User: A phenylalanine sits amid the helices of the binding site on this target, a cAMP phosphodiesterase from Synechococcales, possibly just one domain. The binder is a nanobody.

Target sequence: MVPVVMARDATDSKSASNDDIFLYSGIGSSYVCNARAAGIEFPKAVGIAAATYVQVLNGRHGGQVASAGNEKLSNEQLFAGAEFQVITGALQYCPKDVPTDVKSRVEEAIKRTKQKASE

Starting nanobody: EVQLVESGGGLVQPGGSLRLSCTASGMNFFLSETGWYRQAPGNQRELAATITNNGGTNYADSVKGRFTISRDKNTVYLQMNSLKPEDTAVYYCHLEIIRLLSDNIDYWGQGTQVTVSS

The predicted pose of the binder on its target:
Amino acid sequence: MVPVVMARDATDSKSASNDDIFLYSGIGSSYVCNARAAGIEFPKAVGIAAATYVQVLNGRHGGQVASAGNEKLSNEQLFAGAEFQVITGALQYCPKDVPTDVKSRVEEAIKRTKQKASE
Amino acid sequence: EVQLVESGGGLVQPGGSLRLSCTASGMNFFLSETGWYRQAPGNQRELAATITNNGGTNYADSVKGRFTISRDKNTVYLQMNSLKPEDTAVYYCHLEIIRLLSDNIDYWGQGTQVTVSS
């Protein structure tokens, strides 16, 4: 646990802004790319980056994200969001370091959400 | 813990309308699908309507043209028009969070009763 990101009093908590999310996801994605270049397995690199991201969201923001309605999100929700952002960022920044099966999984997930809109 | 809170159920005559609501926090933060399933006595739970975080919708054939799913931020609505006795069921709000490296996460509400009878 990183002491400098300890949780604040609920009255002092601020939801993570879009700028905060952009910064944290960028740091997490950069970590994944560097970890992959150093030979770390992709799931482990993502797991560490996402867990760190969640700790920052809980510690500095009380588990609250402005774009998600400012309500405290569960650790499961925070991790799912962090995972999604870190992986999609890695696809943008270091696509060759992302396993092919993960690329396919991301494409399938995006297609699923878009194709339902097409009828 | 995550709580899905449904409202809007009740008793209505055939041909009537009801509007269901459910709050499903976090839909815009991650890949997700939210919507409504229903279960009549003696039947299996079945999909009625879903909507994704990107706005994609899906309807069961039995409700197409009569039901409309929509959302506003973290609230999902089901507008049910031209209600029939066969629409009588418990309606459950559902949130599915799509995971990229593991199994998806599912959340269910406690259900709200919709009864269509003369």

How should I read the results?

Expert: All structures and binding verdicts here come from computation, not experiment. Each round is built on and compared with the incumbent, the best design so far. Numbering is sequential along each chain, not an antibody scheme.

User: What does S32R+I105P do to the nanobody?

Expert: It is predicted to boost binding and becomes the incumbent. CDR1 position 32 has no steady contact either way, and in CDR3, proline gives up isoleucine's packing on target E76. Elsewhere, binder F29 gains target L57. Proline may stiffen the loop, but neither replacement is tested alone.

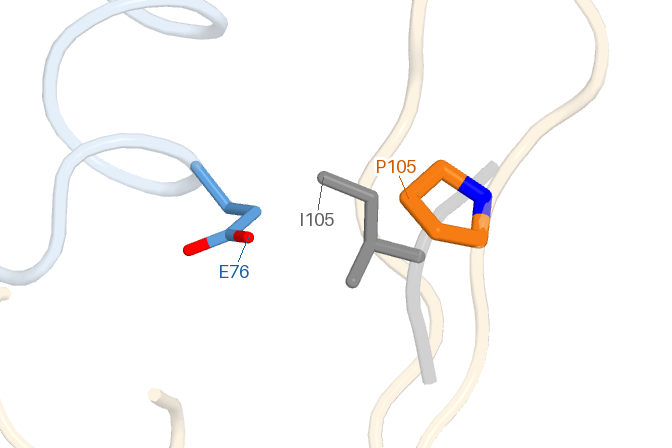
I105P beside target E76, with the old side chain gray, the new one orange and target residues blue. These views use one predicted model apiece and draw its polar contacts as dashes; only those that persist from model to model count as bonds in the text.

User: And G56R+R99K?

Expert: Predicted binding diminishes sharply. In CDR2, G56's backbone hydrogen bond to target T113 gives way to an arginine near the like-charged target K116. In CDR3, R99 packs on target F79 and A80 and forms a salt bridge with E83, whereas the shorter lysine only grazes the surface.

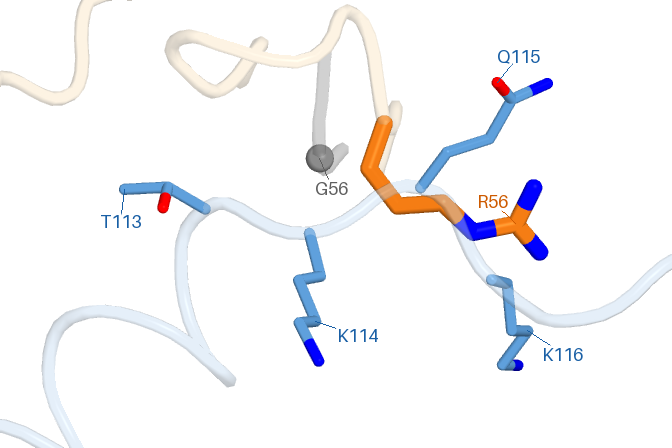
G56R near target T113 and K116.

User: What about L31V+R99W?

Expert: The pair is predicted to diminish binding greatly. No reliable pose emerges, so the new contacts are unknown. Valine may be too short to copy L31's packing from CDR1 onto target F84 and T113, and tryptophan cannot supply R99's charge.

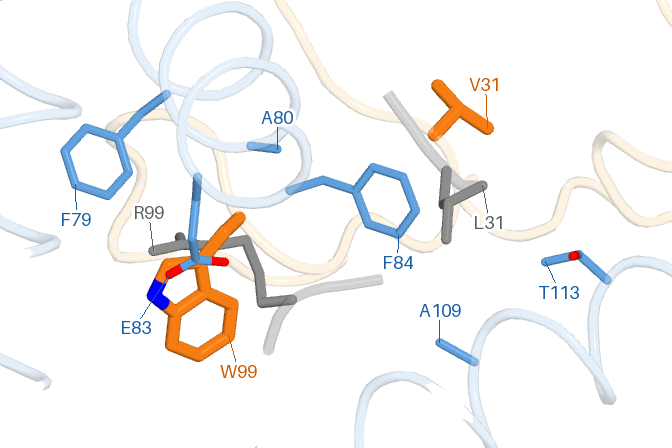
L31V+R99W laid onto the incumbent's pose, near target E83, F84 and T113.

User: How does E96D+L101M fare?

Expert: Predicted binding diminishes steeply, and the pose is uncertain. In the incumbent's CDR3, E96 pairs with target R112, while L101 nestles against target F42, P43, V46, I87 and V102. Both replacements keep the general chemistry, so reach or shape may matter.

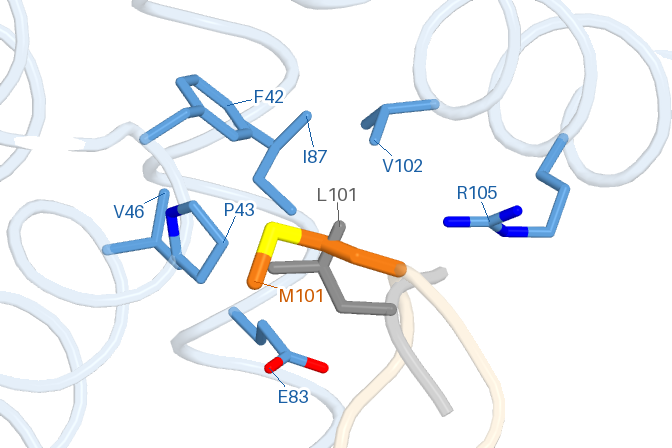
L101M among target F42, V46, I87 and V102.

User: What happens with F30G+N54L?

Expert: This is predicted to diminish binding. Glycine removes the CDR1 ring that rests on target Q77 and A80. In CDR2, leucine packs on target T113 and K114 but cannot make asparagine's side-chain hydrogen bond to T113. Binder I98 also loses target R112.

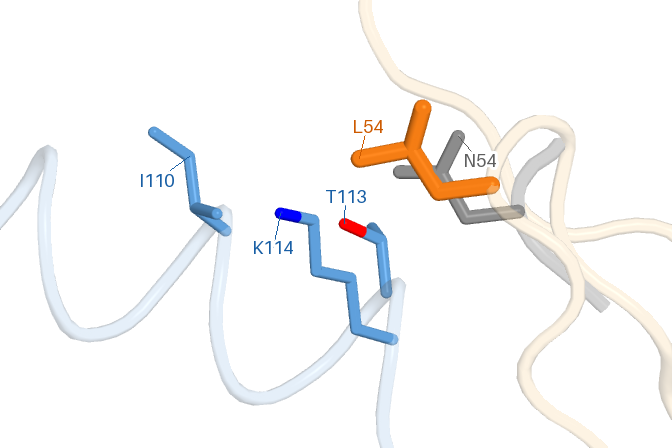
N54L beside target T113 and K114.

User: And T52V+T57H?

Expert: These CDR2 replacements are predicted to diminish binding substantially. Valine lacks the hydroxyl that bonds to target T113's backbone and packs on target R112 instead. T57 hydrogen-bonds to the backbone of target Q115 and A117, whereas histidine merely brushes that stretch.

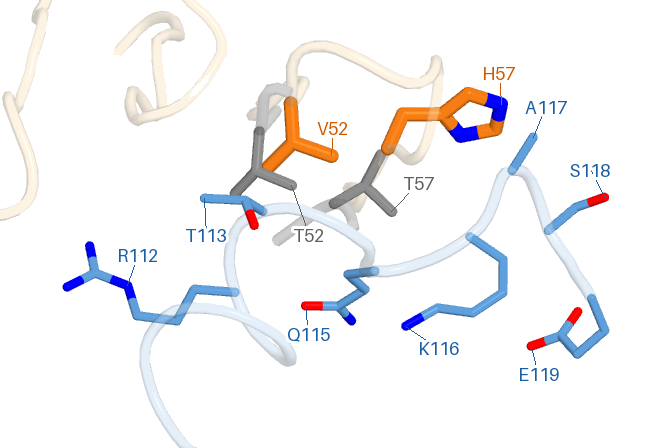
T52V+T57H near target R112, T113, Q115 and A117.

User: What comes of Y59W+E96A?

Expert: The prediction is diminished binding. Tryptophan in CDR2 loses tyrosine's packing on target E119, and alanine removes the salt bridge to target R112. Backbone bonds from binder G56 and T57 go too, suggesting that CDR2 shifts.

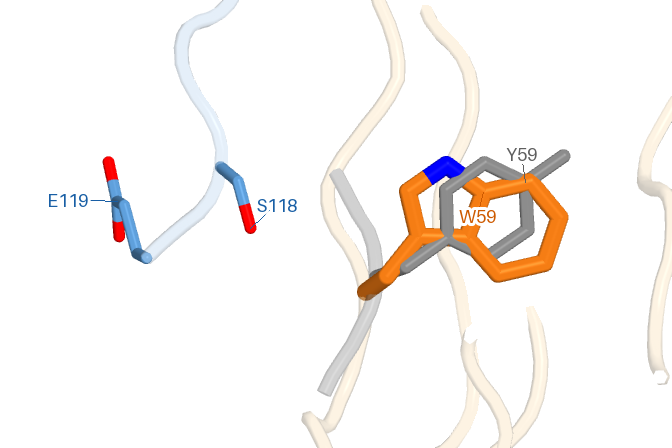
Y59W near target S118 and E119.

User: How about F30N+L101H?

Expert: Binding is predicted to diminish greatly, with no dependable pose. Both replacements put polar groups where hydrophobic ones pack, F30 on target Q77 and A80 and L101 in the patch around target F42. That patch plausibly suits histidine poorly.

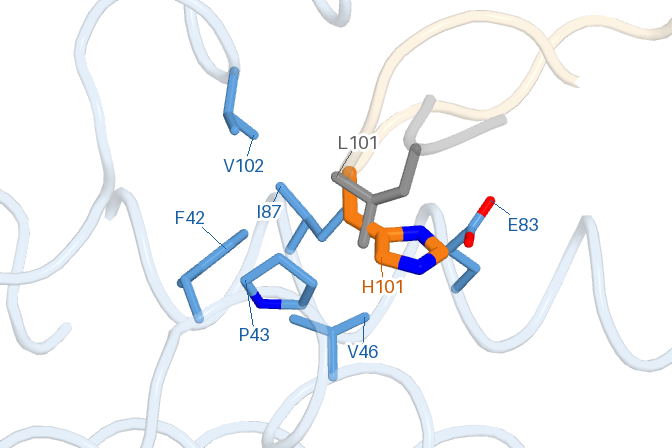
L101H among target F42, V46 and I87.

User: What does N28D+T34I do?

Expert: It is predicted to boost binding greatly and takes over as incumbent. The contacts of these CDR1 positions don't explain why: 28 only grazes target S67 before and after, and 34 has no steady partner. An effect on loop shape is possible.

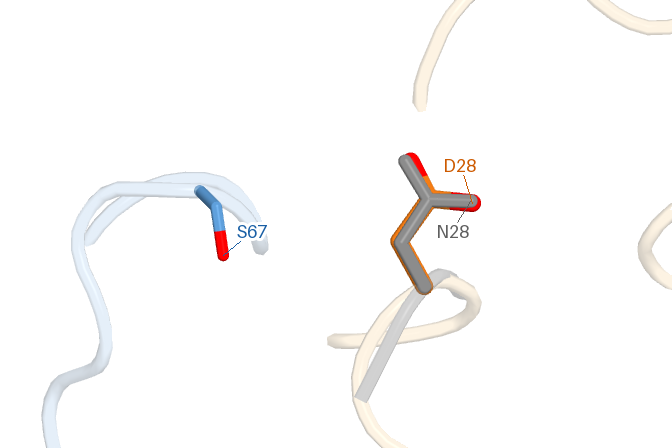
N28D beside target S67.

User: And N54E+D103E?

Expert: Predicted binding holds about level, so the incumbent stays. Glutamate at 54 loses the side-chain hydrogen bond to target T113 but keeps the backbone one and packs on T113 and K114, perhaps compensating. CDR3 position 103 makes no lasting contact either way.

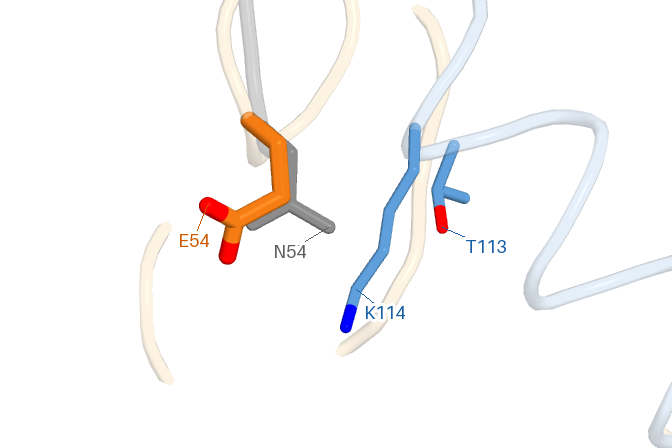
N54E beside target T113 and K114.

User: What about G26L+Y107L?

Expert: A large drop in binding is predicted, and no trustworthy pose forms. G26 in CDR1 only skims target A68 and L73, as Y107 in CDR3 does target E76. Such light contacts explain little, though glycine may allow a backbone shape that leucine resists.

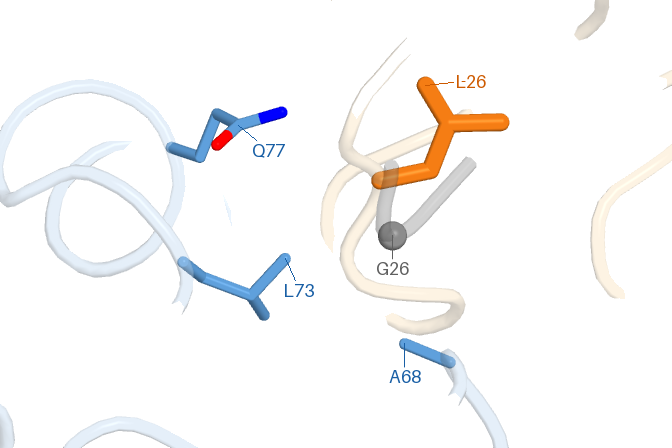
G26L near target A68, L73 and Q77.

User: How does F29L+F30L turn out?

Expert: It is predicted to diminish binding severely, leaving the pose unresolved. In the incumbent's CDR1, F29 packs among target L57, V65, L73, L78 and G81, with F30 on target Q77 and A80. Leucines stay hydrophobic but may fill too little space.

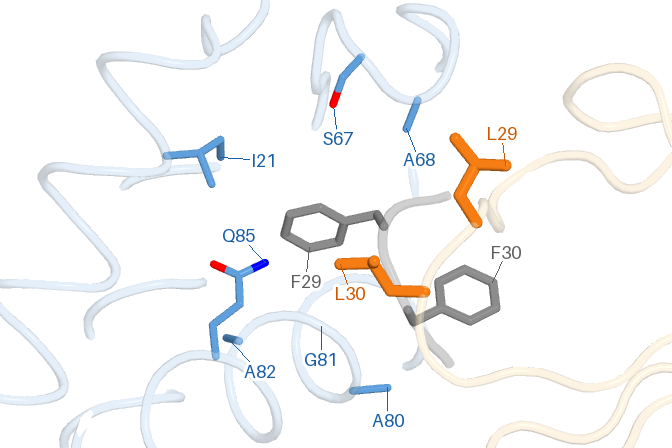
F29L+F30L laid onto the incumbent's pose, near target A68, A80 and G81.

User: And F30G+N104S?

Expert: Together they diminish predicted binding. Glycine again surrenders the packing on target Q77 and A80, while serine in CDR3 loses asparagine's faint contact with target R112. Binder I98 comes off R112 as well.

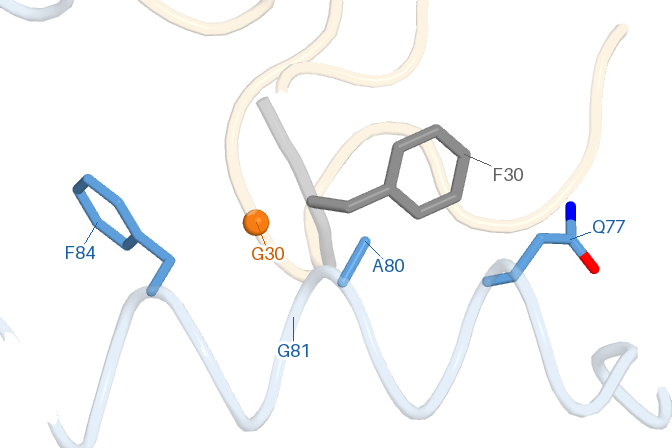
F30G near target Q77, A80 and F84.

User: What happens with F29E+F30V?

Expert: Expected binding diminishes markedly. Glutamate hydrogen-bonds to target S67 and still meets V65 and L73, but abandons L57, L78 and G81, as might be expected of a charge in a greasy hollow. Valine keeps target Q77 but loses A80.

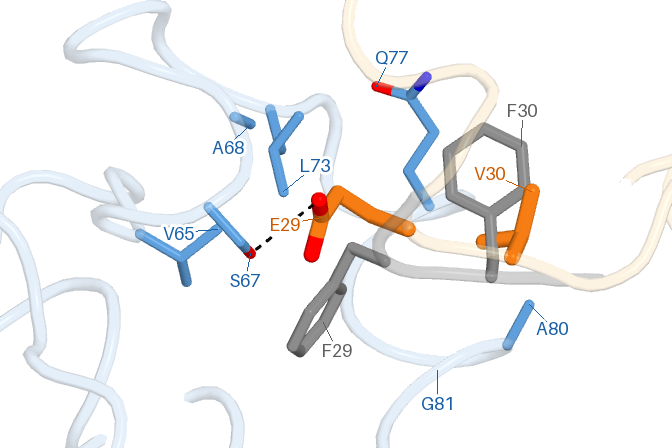
F29E+F30V near target V65, S67, L73 and Q77.

User: How about F30G+N54G?

Expert: Predicted binding is essentially unchanged, and the incumbent remains. Both glycines make only glancing contacts, but neighboring binder G55 gains a backbone hydrogen bond to target T113, and L31 gains target A109. A more flexible CDR2 may offset the missing ring.

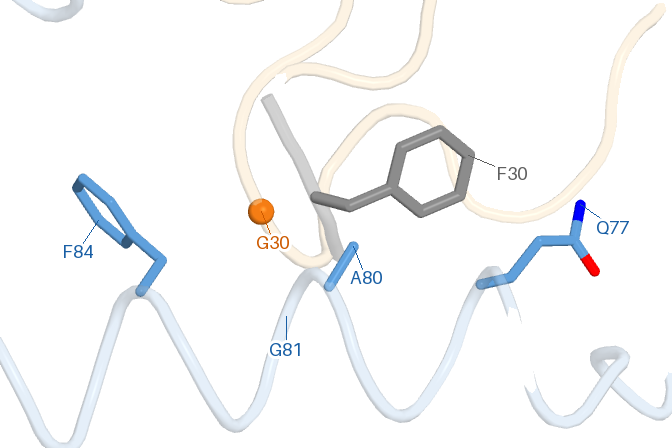
F30G beside target A80, G81 and F84.

User: What does E96K+S102R do?

Expert: It is predicted to diminish binding heavily. Lysine reverses the charge that pairs with target R112 and finds no steady partner. Arginine at CDR3 position 102, like serine, hardly meets target R105. Binder L31, T52 and N54 also lose contacts with target T113.

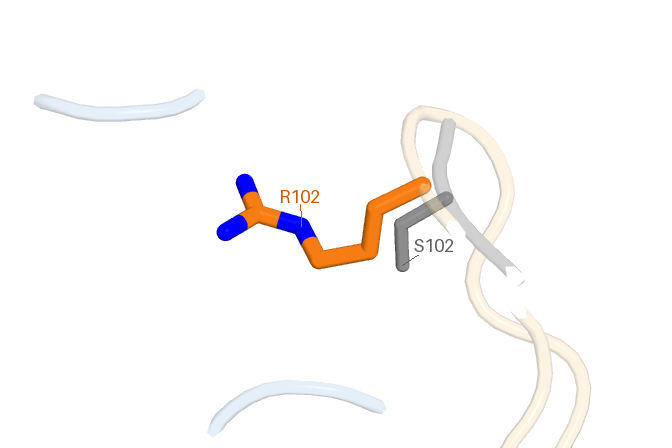
S102R, with no target residue close enough to be drawn.

User: And G56L+R99K?

Expert: Predicted binding again diminishes sharply. Leucine packs on target Q115, which glycine only skims, but lysine forfeits R99's salt bridges to target E76 and E83. Both lysine variants also part binder L101 from target P43, suggesting that arginine helps seat CDR3.

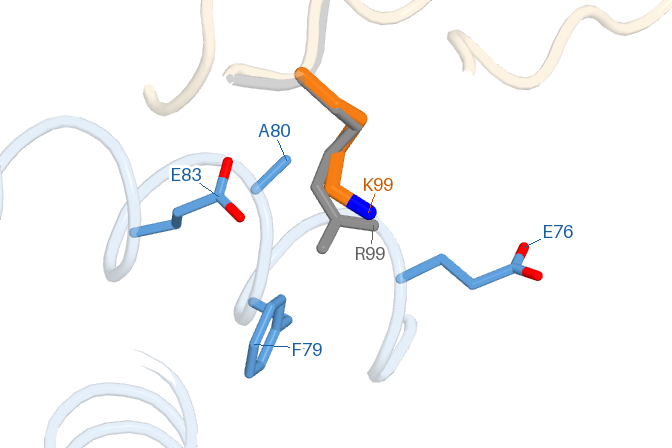
R99K near target E76, F79, A80 and E83.

User: What about I34T+P105I?

Expert: Restoring these starting residues is predicted to diminish binding greatly. Position 34 still has no steady contact, and both residues at 105 now pack on target E76. Elsewhere, binder L31 and N54 lose contacts with target T113, and framework N74 its bond to target A68, hinting at an indirect effect.

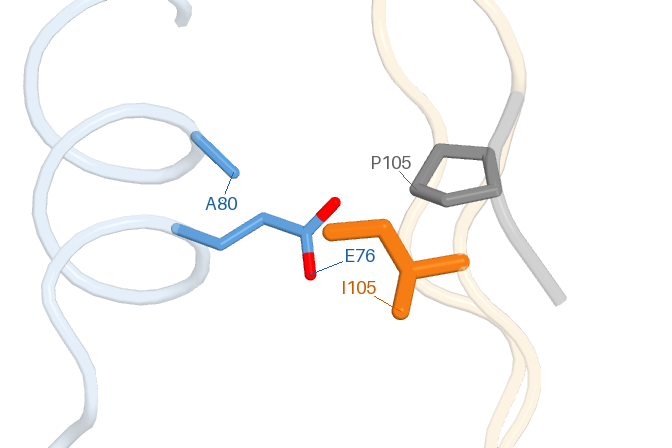
P105I near target E76 and A80.

User: How does F30G+N54L fare on this incumbent?

Expert: Here it is predicted to diminish binding by a wide margin. The ring's packing goes, as does I98's contact with target R112, and leucine trades both backbone and side-chain bonds to target T113 for packing. Since F30G+N54G holds level, leucine seems the costlier choice at 54, at least alongside G30.

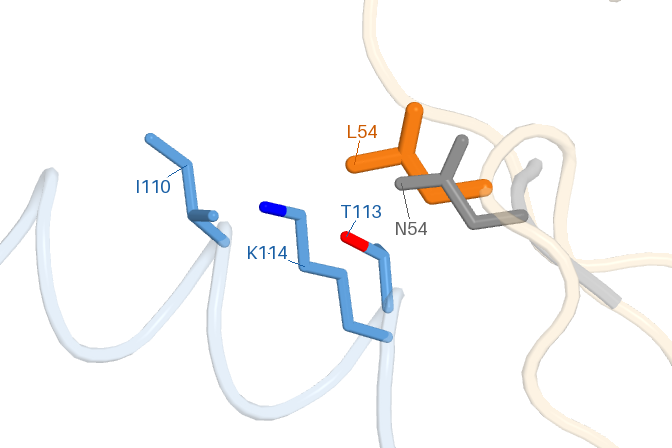
N54L against target T113 and K114.

User: Which design comes out best overall?

Expert: The incumbent carrying N28D+S32R+T34I+I105P, which is predicted to boost binding greatly over the start and has a confidently modelled interface.

Final nanobody: EVQLVESGGGLVQPGGSLRLSCTASGMDFFLREIGWYRQAPGNQRELAATITNNGGTNYADSVKGRFTISRDKNTVYLQMNSLKPEDTAVYYCHLEIIRLLSDNPDYWGQGTQVTVSS

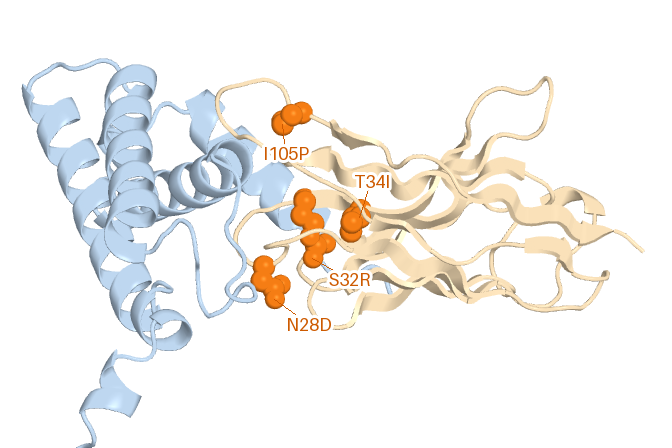
The final complex, target pale blue and binder pale orange, with side chains that differ from the start as orange spheres.

User: So what does this target want from a binder?

Expert: The predictions favor hydrophobic anchors with well-placed charges nearby, though paired replacements leave individual contributions uncertain. Binder F29 supplies an aromatic ring for the hollow around target V65, L73 and L78. Leucines at binder 31 and 100 cover target F84, and L101 fits the patch around target F42 and I87.

For charge, they favor arginine at binder 99, facing target E76 and E83, and glutamates at 33 and 96, facing target R112. In CDR2, they favor T52, a small G56, and a polar residue or glycine at 54, preserving hydrogen bonds to target T113. D28, R32, I34 and P105 are worth keeping together, despite making little direct contact.

The predictions argue against shrinking or charging F29, swapping L101 for methionine or histidine, and placing leucine at 54. They also disfavor shortening, removing or reversing the charge at 96, and even the seemingly mild change to lysine at 99.